The starting design is a 63-residue minibinder whose three helices, with the loop between the second and third, sit against strands of holo-[acyl-carrier-protein] synthase from Hyphomicrobiales.

Target: MILGLGSDLVNVKRIRRSVDGLGERWVNKVLVRGEIERASAWNDAMYIAKLFAAKEACSKALGTGMMNGVHWHDFEIVLPNKAIFSNNALHRLNEISGEARQGYVFLDVFCRNGLAGAIVVISNSRVLR

Starting design: DEDDEKFFKEIEKATMELAKLIKGKKISKKKIKKVKKILEKMIDIIDNPEAVEILRELIRELR

The predicted pose of the binder on its target:
Amino acid sequence: MILGLGSDLVNVKRIRRSVDGLGERWVNKVLVRGEIERASAWNDAMYIAKLFAAKEACSKALGTGMMNGVHWHDFEIVLPNKAIFSNNALHRLNEISGEARQGYVFLDVFCRNGLAGAIVVISNSRVLR
Amino acid sequence: DEDDEKFFKEIEKATMELAKLIKGKKISKKKIKKVKKILEKMIDIIDNPEAVEILRELIRELR
């Protein structure tokens, strides 16, 4: 059973403008330390755009967006397809998973034509067969 | 790409309709058909095979 579905599409040029204009401080507000450490550079706009889109998609799949206590640092994205939920995002995931607390997160991230996109599916079952 | 942006807006709309269905609200058969078509298109672009199988299961459950 699908518990949530979210998507986001981000213009890489918009991310580049934010990085250039607001600097490393802005990047640190969006990305967690592990994500920054895995980056080839702190200002890698394509990498940041992918993570930005993935986190937005995760928050939408939870039904919260980046509000109601759910923030950017509640998500850690490990490309190509892993999303780790913590803090309030994890609490929300457990809430929508019910008593079983078996919320599985499936992530797909892609980029093309200067856009970074993400699709997130949350389910109460892993695909068995 | 402007086609990709339109497609992602359609996905967002489909997720809103699915949220209504999960909460026990009625959605029209016309909207269910549209949601199914959007989910089928999502499967065409998704690389993650586990996500594909979950979405196929959802499509089979929608009536």

On helix 1, Phe8 lies against target Leu9 and Phe110, while Asp4 and Glu12 form salt bridges with target Arg112 and Lys60. Helix 2 covers target Ile119, the loop hydrogen-bonds to target Leu107 and Asp108, and helix 3 rests on target Phe106 and Val121. Residues belong to the binder unless marked as the target's.

All structures and binding outcomes here are computed, not measured. Each variant is made from the incumbent, the best design so far.

Problem: What follows from I46L in the loop and A51V in helix 3?

Solution: The variant is predicted to bind far better and becomes the incumbent. Ala51 only grazes target Phe106, whereas Val51 fits against target Phe106, Leu107 and Asp108, plausibly filling a gap. Leu46 trades target Ile119 for Phe110, and Glu12 gains a hydrogen bond to the backbone of target Leu9. Neither substitution can claim sole credit.

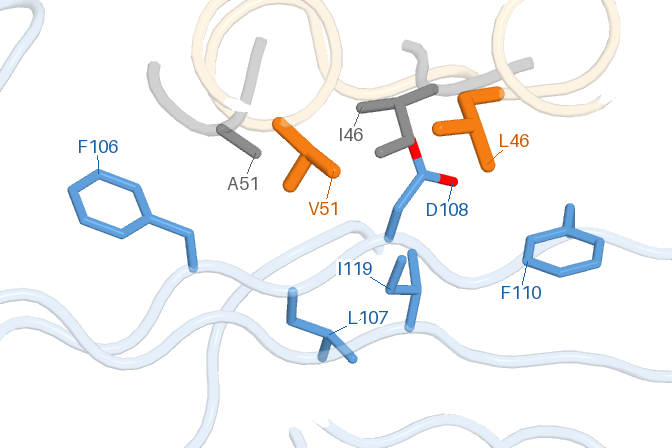
I46L and A51V, with old side chains gray, new ones orange, and target residues including Phe106, Asp108 and Phe110 blue. In every panel, a dashed line is a polar contact in that particular model; the description keeps to bonds found in a majority of the models.

Problem: How does F8Y in helix 1 fare with E50K and I54T in helix 3?

Solution: The modelled interaction gets much weaker. Tyr8 keeps the phenylalanine's neighbours, and Lys50 adds a hydrogen bond to the backbone of target Arg126, but Thr54 loses target Phe106. Bringing hydroxyls into two hydrophobic patches may be the cost.

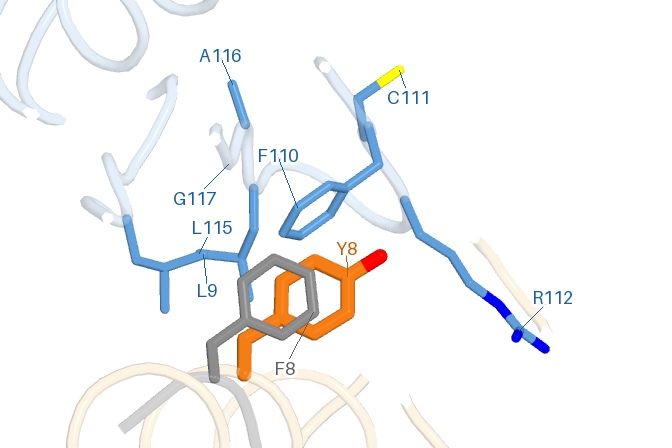
F8Y among target Leu9, Phe110 and Leu115.

Problem: What do M42F and I45F do in helix 2?

Solution: Predicted binding is about the same, so the incumbent stays. Phe42 keeps target Ile119 and adds Phe110, while Phe45 leaves target Phe110 for Arg112. The rings seem to redistribute packing without improving it.

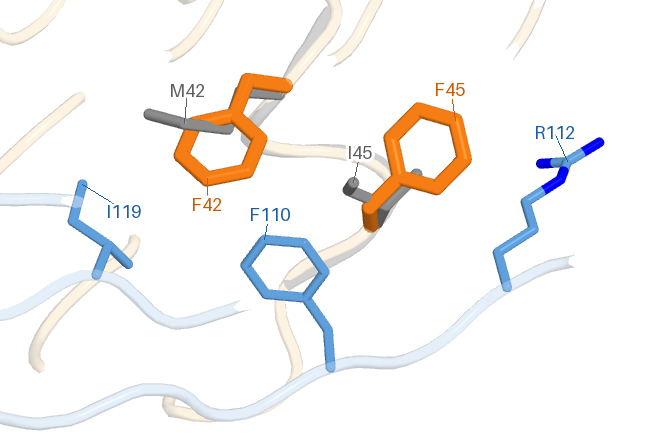
M42F and I45F beside target Phe110, Arg112 and Ile119.

Problem: What if F8Y comes with K9V, also in helix 1?

Solution: This variant is less likely to bind, by the model. Tyr8 still meets target Leu9, Phe110 and Leu115, and position 9 only brushes target Leu9 either way. The contacts do not explain the decline, though the hydroxyl may suit these nonpolar surroundings poorly.

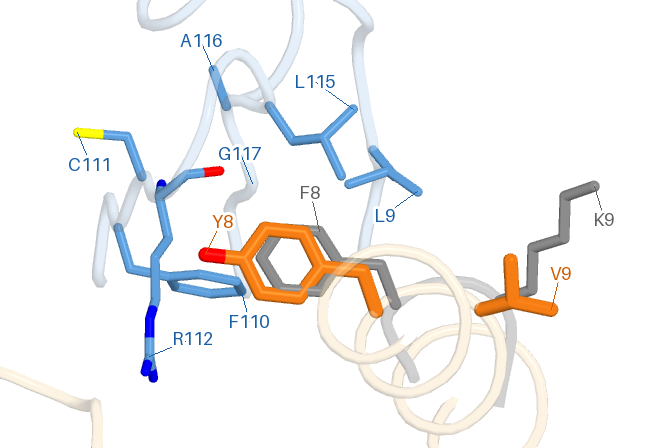
F8Y and K9V near target Leu9, Phe110 and Leu115.

Problem: Where do D47T in the loop and L58I in helix 3 lead?

Solution: The modelled interaction gets stronger, and both are carried forward. Asp47 holds a negative charge near target Asp108. Thr47 removes it, keeps the backbone hydrogen bond, and adds bonds to target Asp108 and the backbone of target Val109. Ile58 has no lasting contact, so the loop is the likelier, though unproven, source.

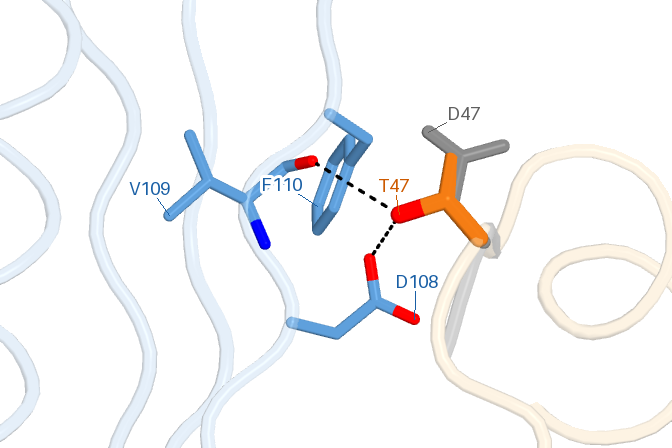
D47T beside target Asp108, Val109 and Phe110.

Problem: How does helix 1 take D4A and I22Q?

Solution: The design is predicted to bind far worse. Ala4 gives up packing against target Arg112 and a hydrogen bond to target Asn113. Gln22 bonds to the backbone of target Ile2 and Leu3 but loses the isoleucine's packing with target Ile2 and Leu5. Either end of the helix could be responsible.

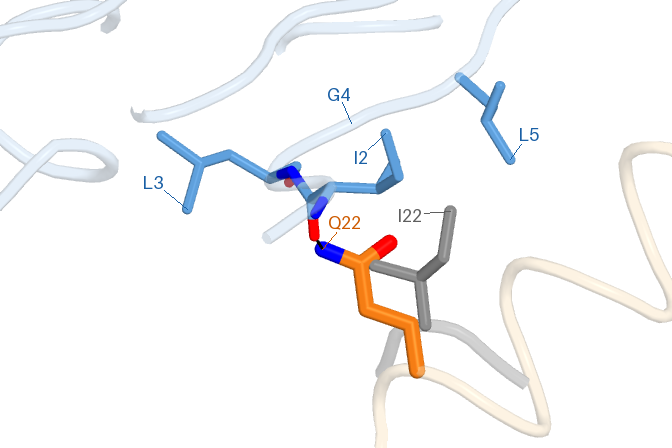
I22Q next to target Ile2, Leu3 and Leu5.

Problem: What comes of E5R in helix 1 and V51K in helix 3?

Solution: Binding becomes far less likely, by the model, and no reliable arrangement of the complex emerges. In the incumbent, Glu5 is peripheral while Val51 nestles against target Phe106, Leu107 and Asp108. Forcing a long, charged lysine there is a plausible cause.

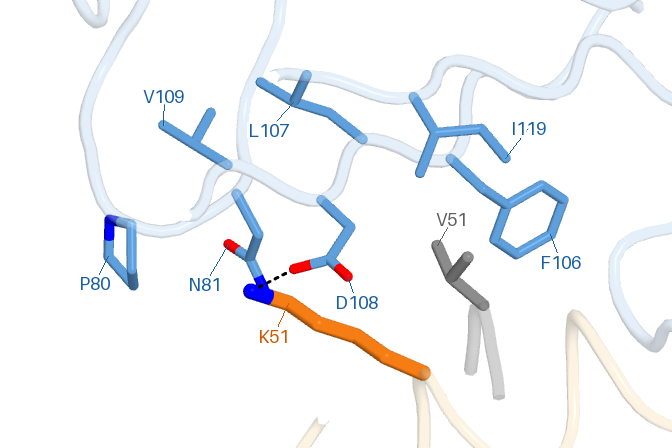
V51K with target Phe106, Leu107 and Asp108.

Problem: What about E5P and E12Q in helix 1, plus V51F in helix 3?

Solution: Predicted binding falls sharply. Phe51 extends to target Ile119, Val120 and Val121, but Leu55 loses target Ile119, which suggests crowding. Gln12 drops the hydrogen bond to target Leu9, and Pro5, although it meets target Leu115, may disturb its helix. Extra contacts need not mean a better fit.

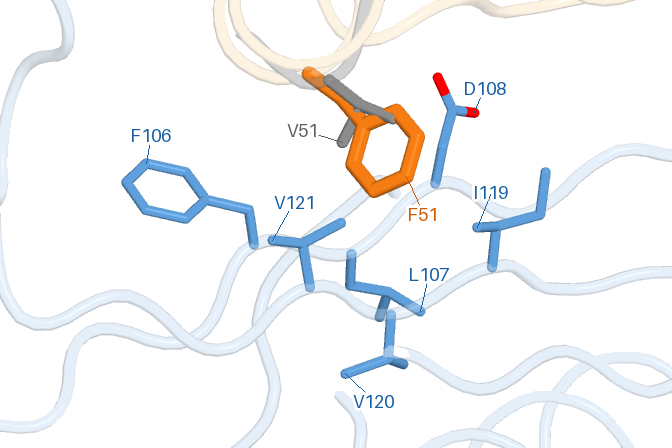
V51F among target Phe106, Asp108, Ile119 and Val121.

Problem: What is the effect of D4Q and T15L in helix 1?

Solution: The modelled interaction weakens greatly. Gln4 scarcely reaches target Arg112 and Asn113, both partners of Asp4. Leu15 loses target Leu5 and the hydrogen bond to target Ser7. Ile11 and Glu12 also shed contacts, so the bulkier leucine may be displacing the helix.

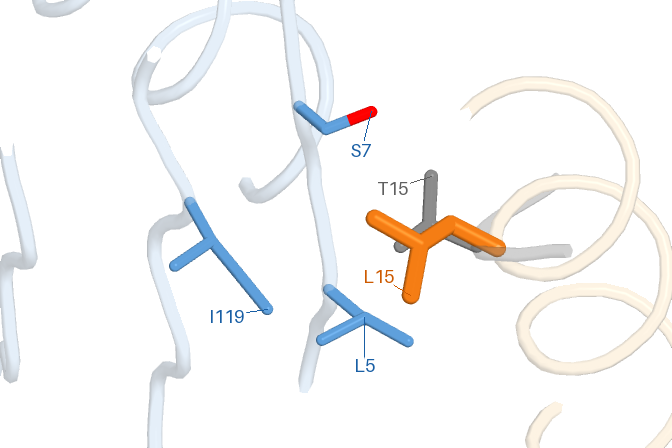
T15L near target Leu5, Ser7 and Ile119.

Problem: How do L18I in helix 1 and L46F in the loop compare with the incumbent?

Solution: The variant is far less likely to bind, by the model. Ile18 keeps target Leu5 and Phe46 adds target Ile119, yet Ile11 loses target Phe110 and Glu12 loses packing with target Asp8 and Leu9. The ring may be too large, or the branched isoleucine may unsettle helix 1.

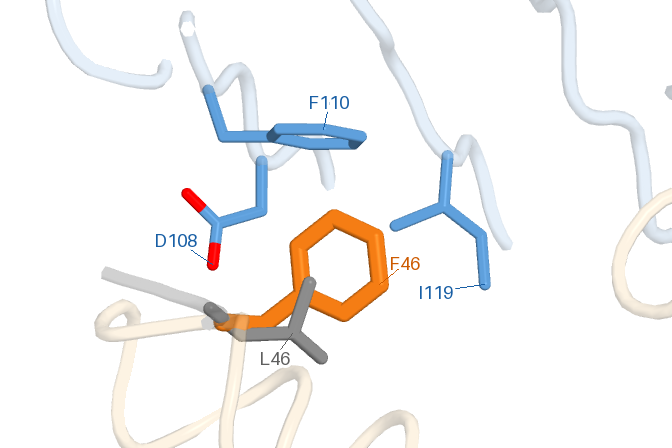
L46F beside target Asp108, Phe110 and Ile119.

Problem: What happens with E12H, I45V and E50K, one in each helix?

Solution: This combination is predicted to bind much worse. His12 exchanges target Asp8 and Leu9 for hydrogen bonds to target Ser7, while Lys50 stays on target Phe106. The shorter Val45 hardly reaches target Phe110, and Ile11 leaves it too, so uncovering that ring may matter.

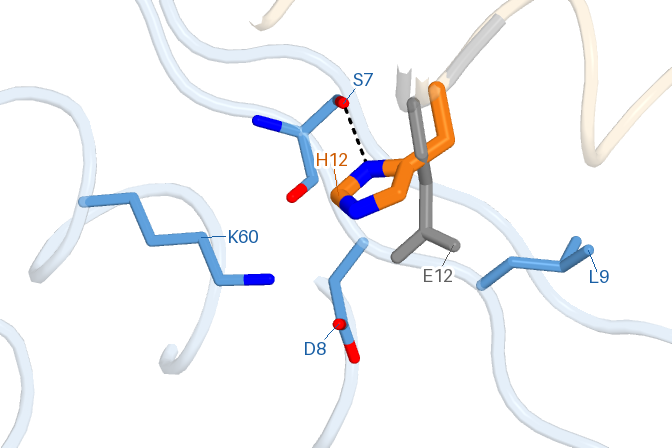
E12H with target Ser7, Asp8, Leu9 and Lys60.

Problem: What do E12V, M16D and A19W bring to helix 1?

Solution: The variant is more likely to bind, by the model, and takes over as incumbent. Where Ala19 merely skims target Leu5, Trp19 spreads across target Ile2, Leu3, Gly4 and Leu5. Val12 gives up the bond to target Leu9 but removes a like charge beside target Asp8, and position 16 remains off the interface. Broader hydrophobic cover and less repulsion may both contribute.

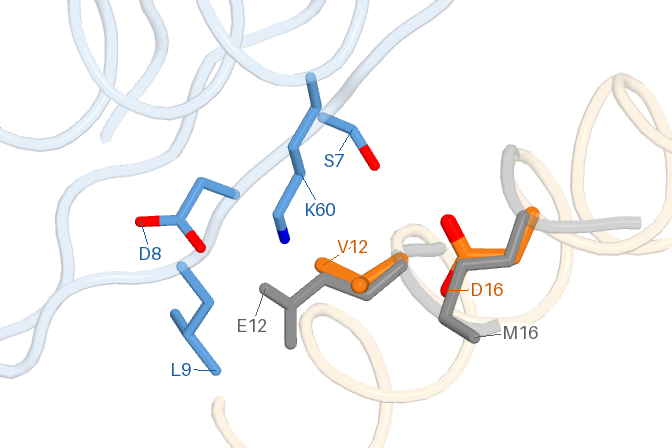
E12V and M16D, shown with target Asp8, Leu9 and Lys60.

Problem: What follows from T15V and K20A in helix 1, with I38T in helix 2?

Solution: The modelled interaction holds about level, and the incumbent remains. Val15, similar in shape to threonine, loses the hydrogen bond to target Ser7 but lies along target Leu5, Gly6 and Ser7, perhaps an even trade. Positions 20 and 38 make no persistent contact before or after.

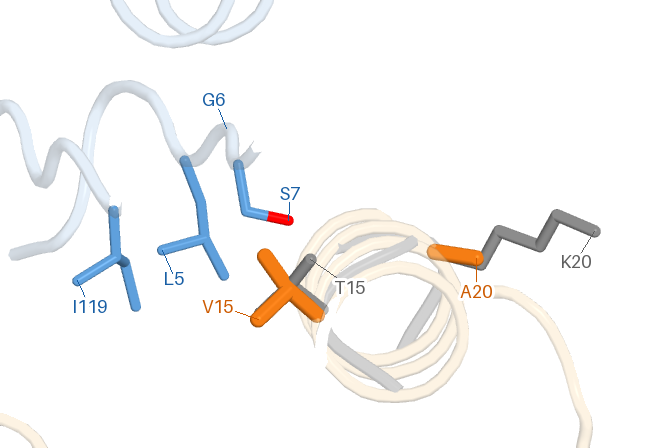
T15V and K20A, shown with target Leu5, Gly6 and Ser7.

Problem: How do L18I and L46F fare on this incumbent, joined by K9Q in helix 1?

Solution: The result is predicted to bind far worse. Positions 9 and 18 keep their contacts, and Phe46 again reaches target Ile119. This time Phe8 loses target Cys111, Ala116 and Gly117, another hint that the repeated pair shifts helix 1.

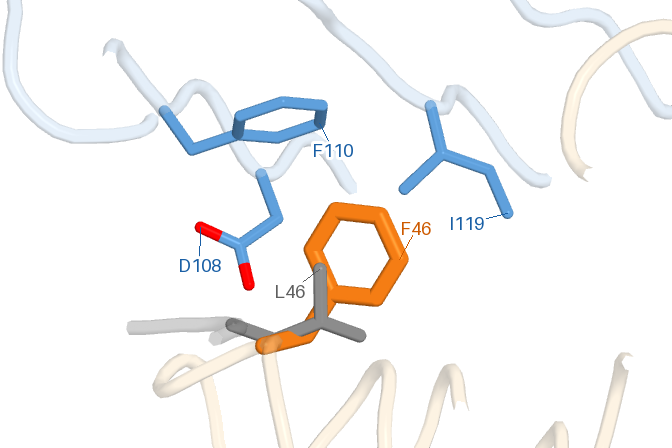
L46F among target Asp108, Phe110 and Ile119.

Problem: What if I11V and L18I in helix 1 accompany V51R in helix 3?

Solution: By the model, binding is far less likely, and the binder cannot be placed with confidence. The replaced residues cover target Phe110, Leu5 and Phe106, respectively. With no new contacts to read, the parallel with lysine only suggests that position 51 rejects long, charged side chains.

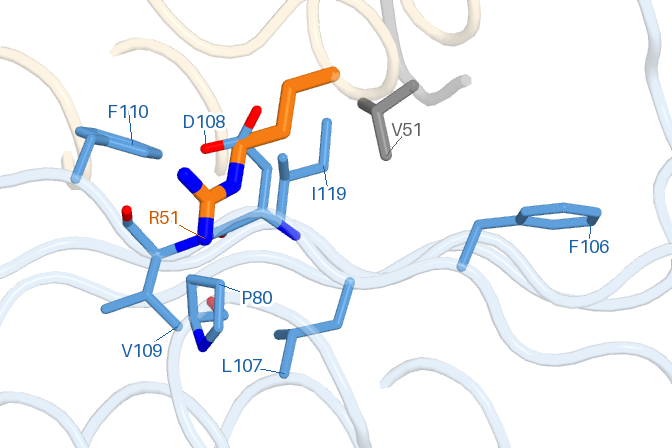
V51R, laid onto the incumbent's pose, near target Phe106, Leu107 and Asp108.

Problem: What comes of T15V in helix 1 with E57D in helix 3?

Solution: Predicted binding is essentially unchanged, and neither substitution is kept. Val15 again swaps the hydrogen bond to target Ser7 for contact with target Gly6, while position 57 stays clear of the target. That bond appears dispensable.

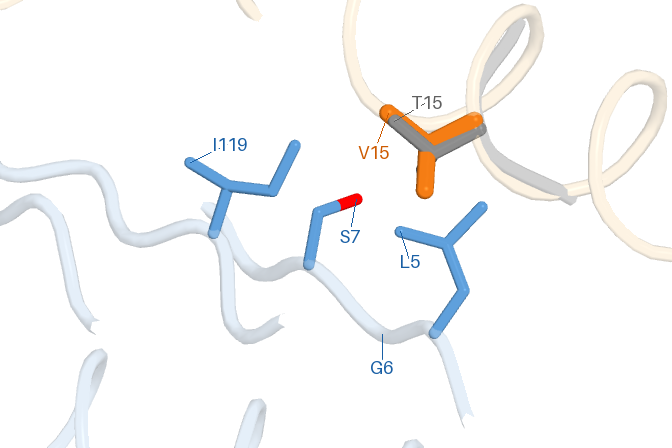
T15V beside target Leu5, Gly6 and Ser7.

The best design overall carries E12V, M16D, A19W, I46L, D47T, A51V and L58I. It is predicted to bind far better than the start, with a confidently modelled interface.

Final design: DEDDEKFFKEIVKATDELWKLIKGKKISKKKIKKVKKILEKMIDILTNPEVVEILREIIRELR

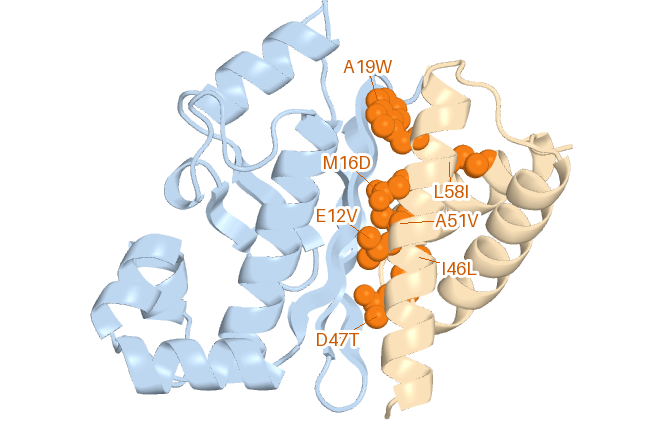
The final complex, with the target pale blue, the binder pale orange and side chains that differ from the start as orange spheres.

The predictions favor fitted hydrophobic cover of the target's strands, although substitutions made together leave individual roles inferred. On helix 1, that means Phe8 among target Leu9, Phe110 and Leu115, Trp19 over target Ile2 to Leu5, and a compact threonine or valine at position 15. Ile45 and Leu46 cover target Phe110, while Val51 and Ile54 cover target Phe106. Near target Asp8 and Asp108, the favored residues are the small, uncharged Val12 and Thr47. Polar anchors come from Asp4, facing target Arg112 and Asn113, and from Thr47 and Asn48 at target Asp108.

The predictions argue against long charged or aromatic side chains at binder position 51, tyrosine at 8, leucine at 15, and Ile18 paired with Phe46. They also disfavor variants that replace Asp4, shorten Ile45, put glutamine or histidine at 12, or make positions 22 and 54 polar.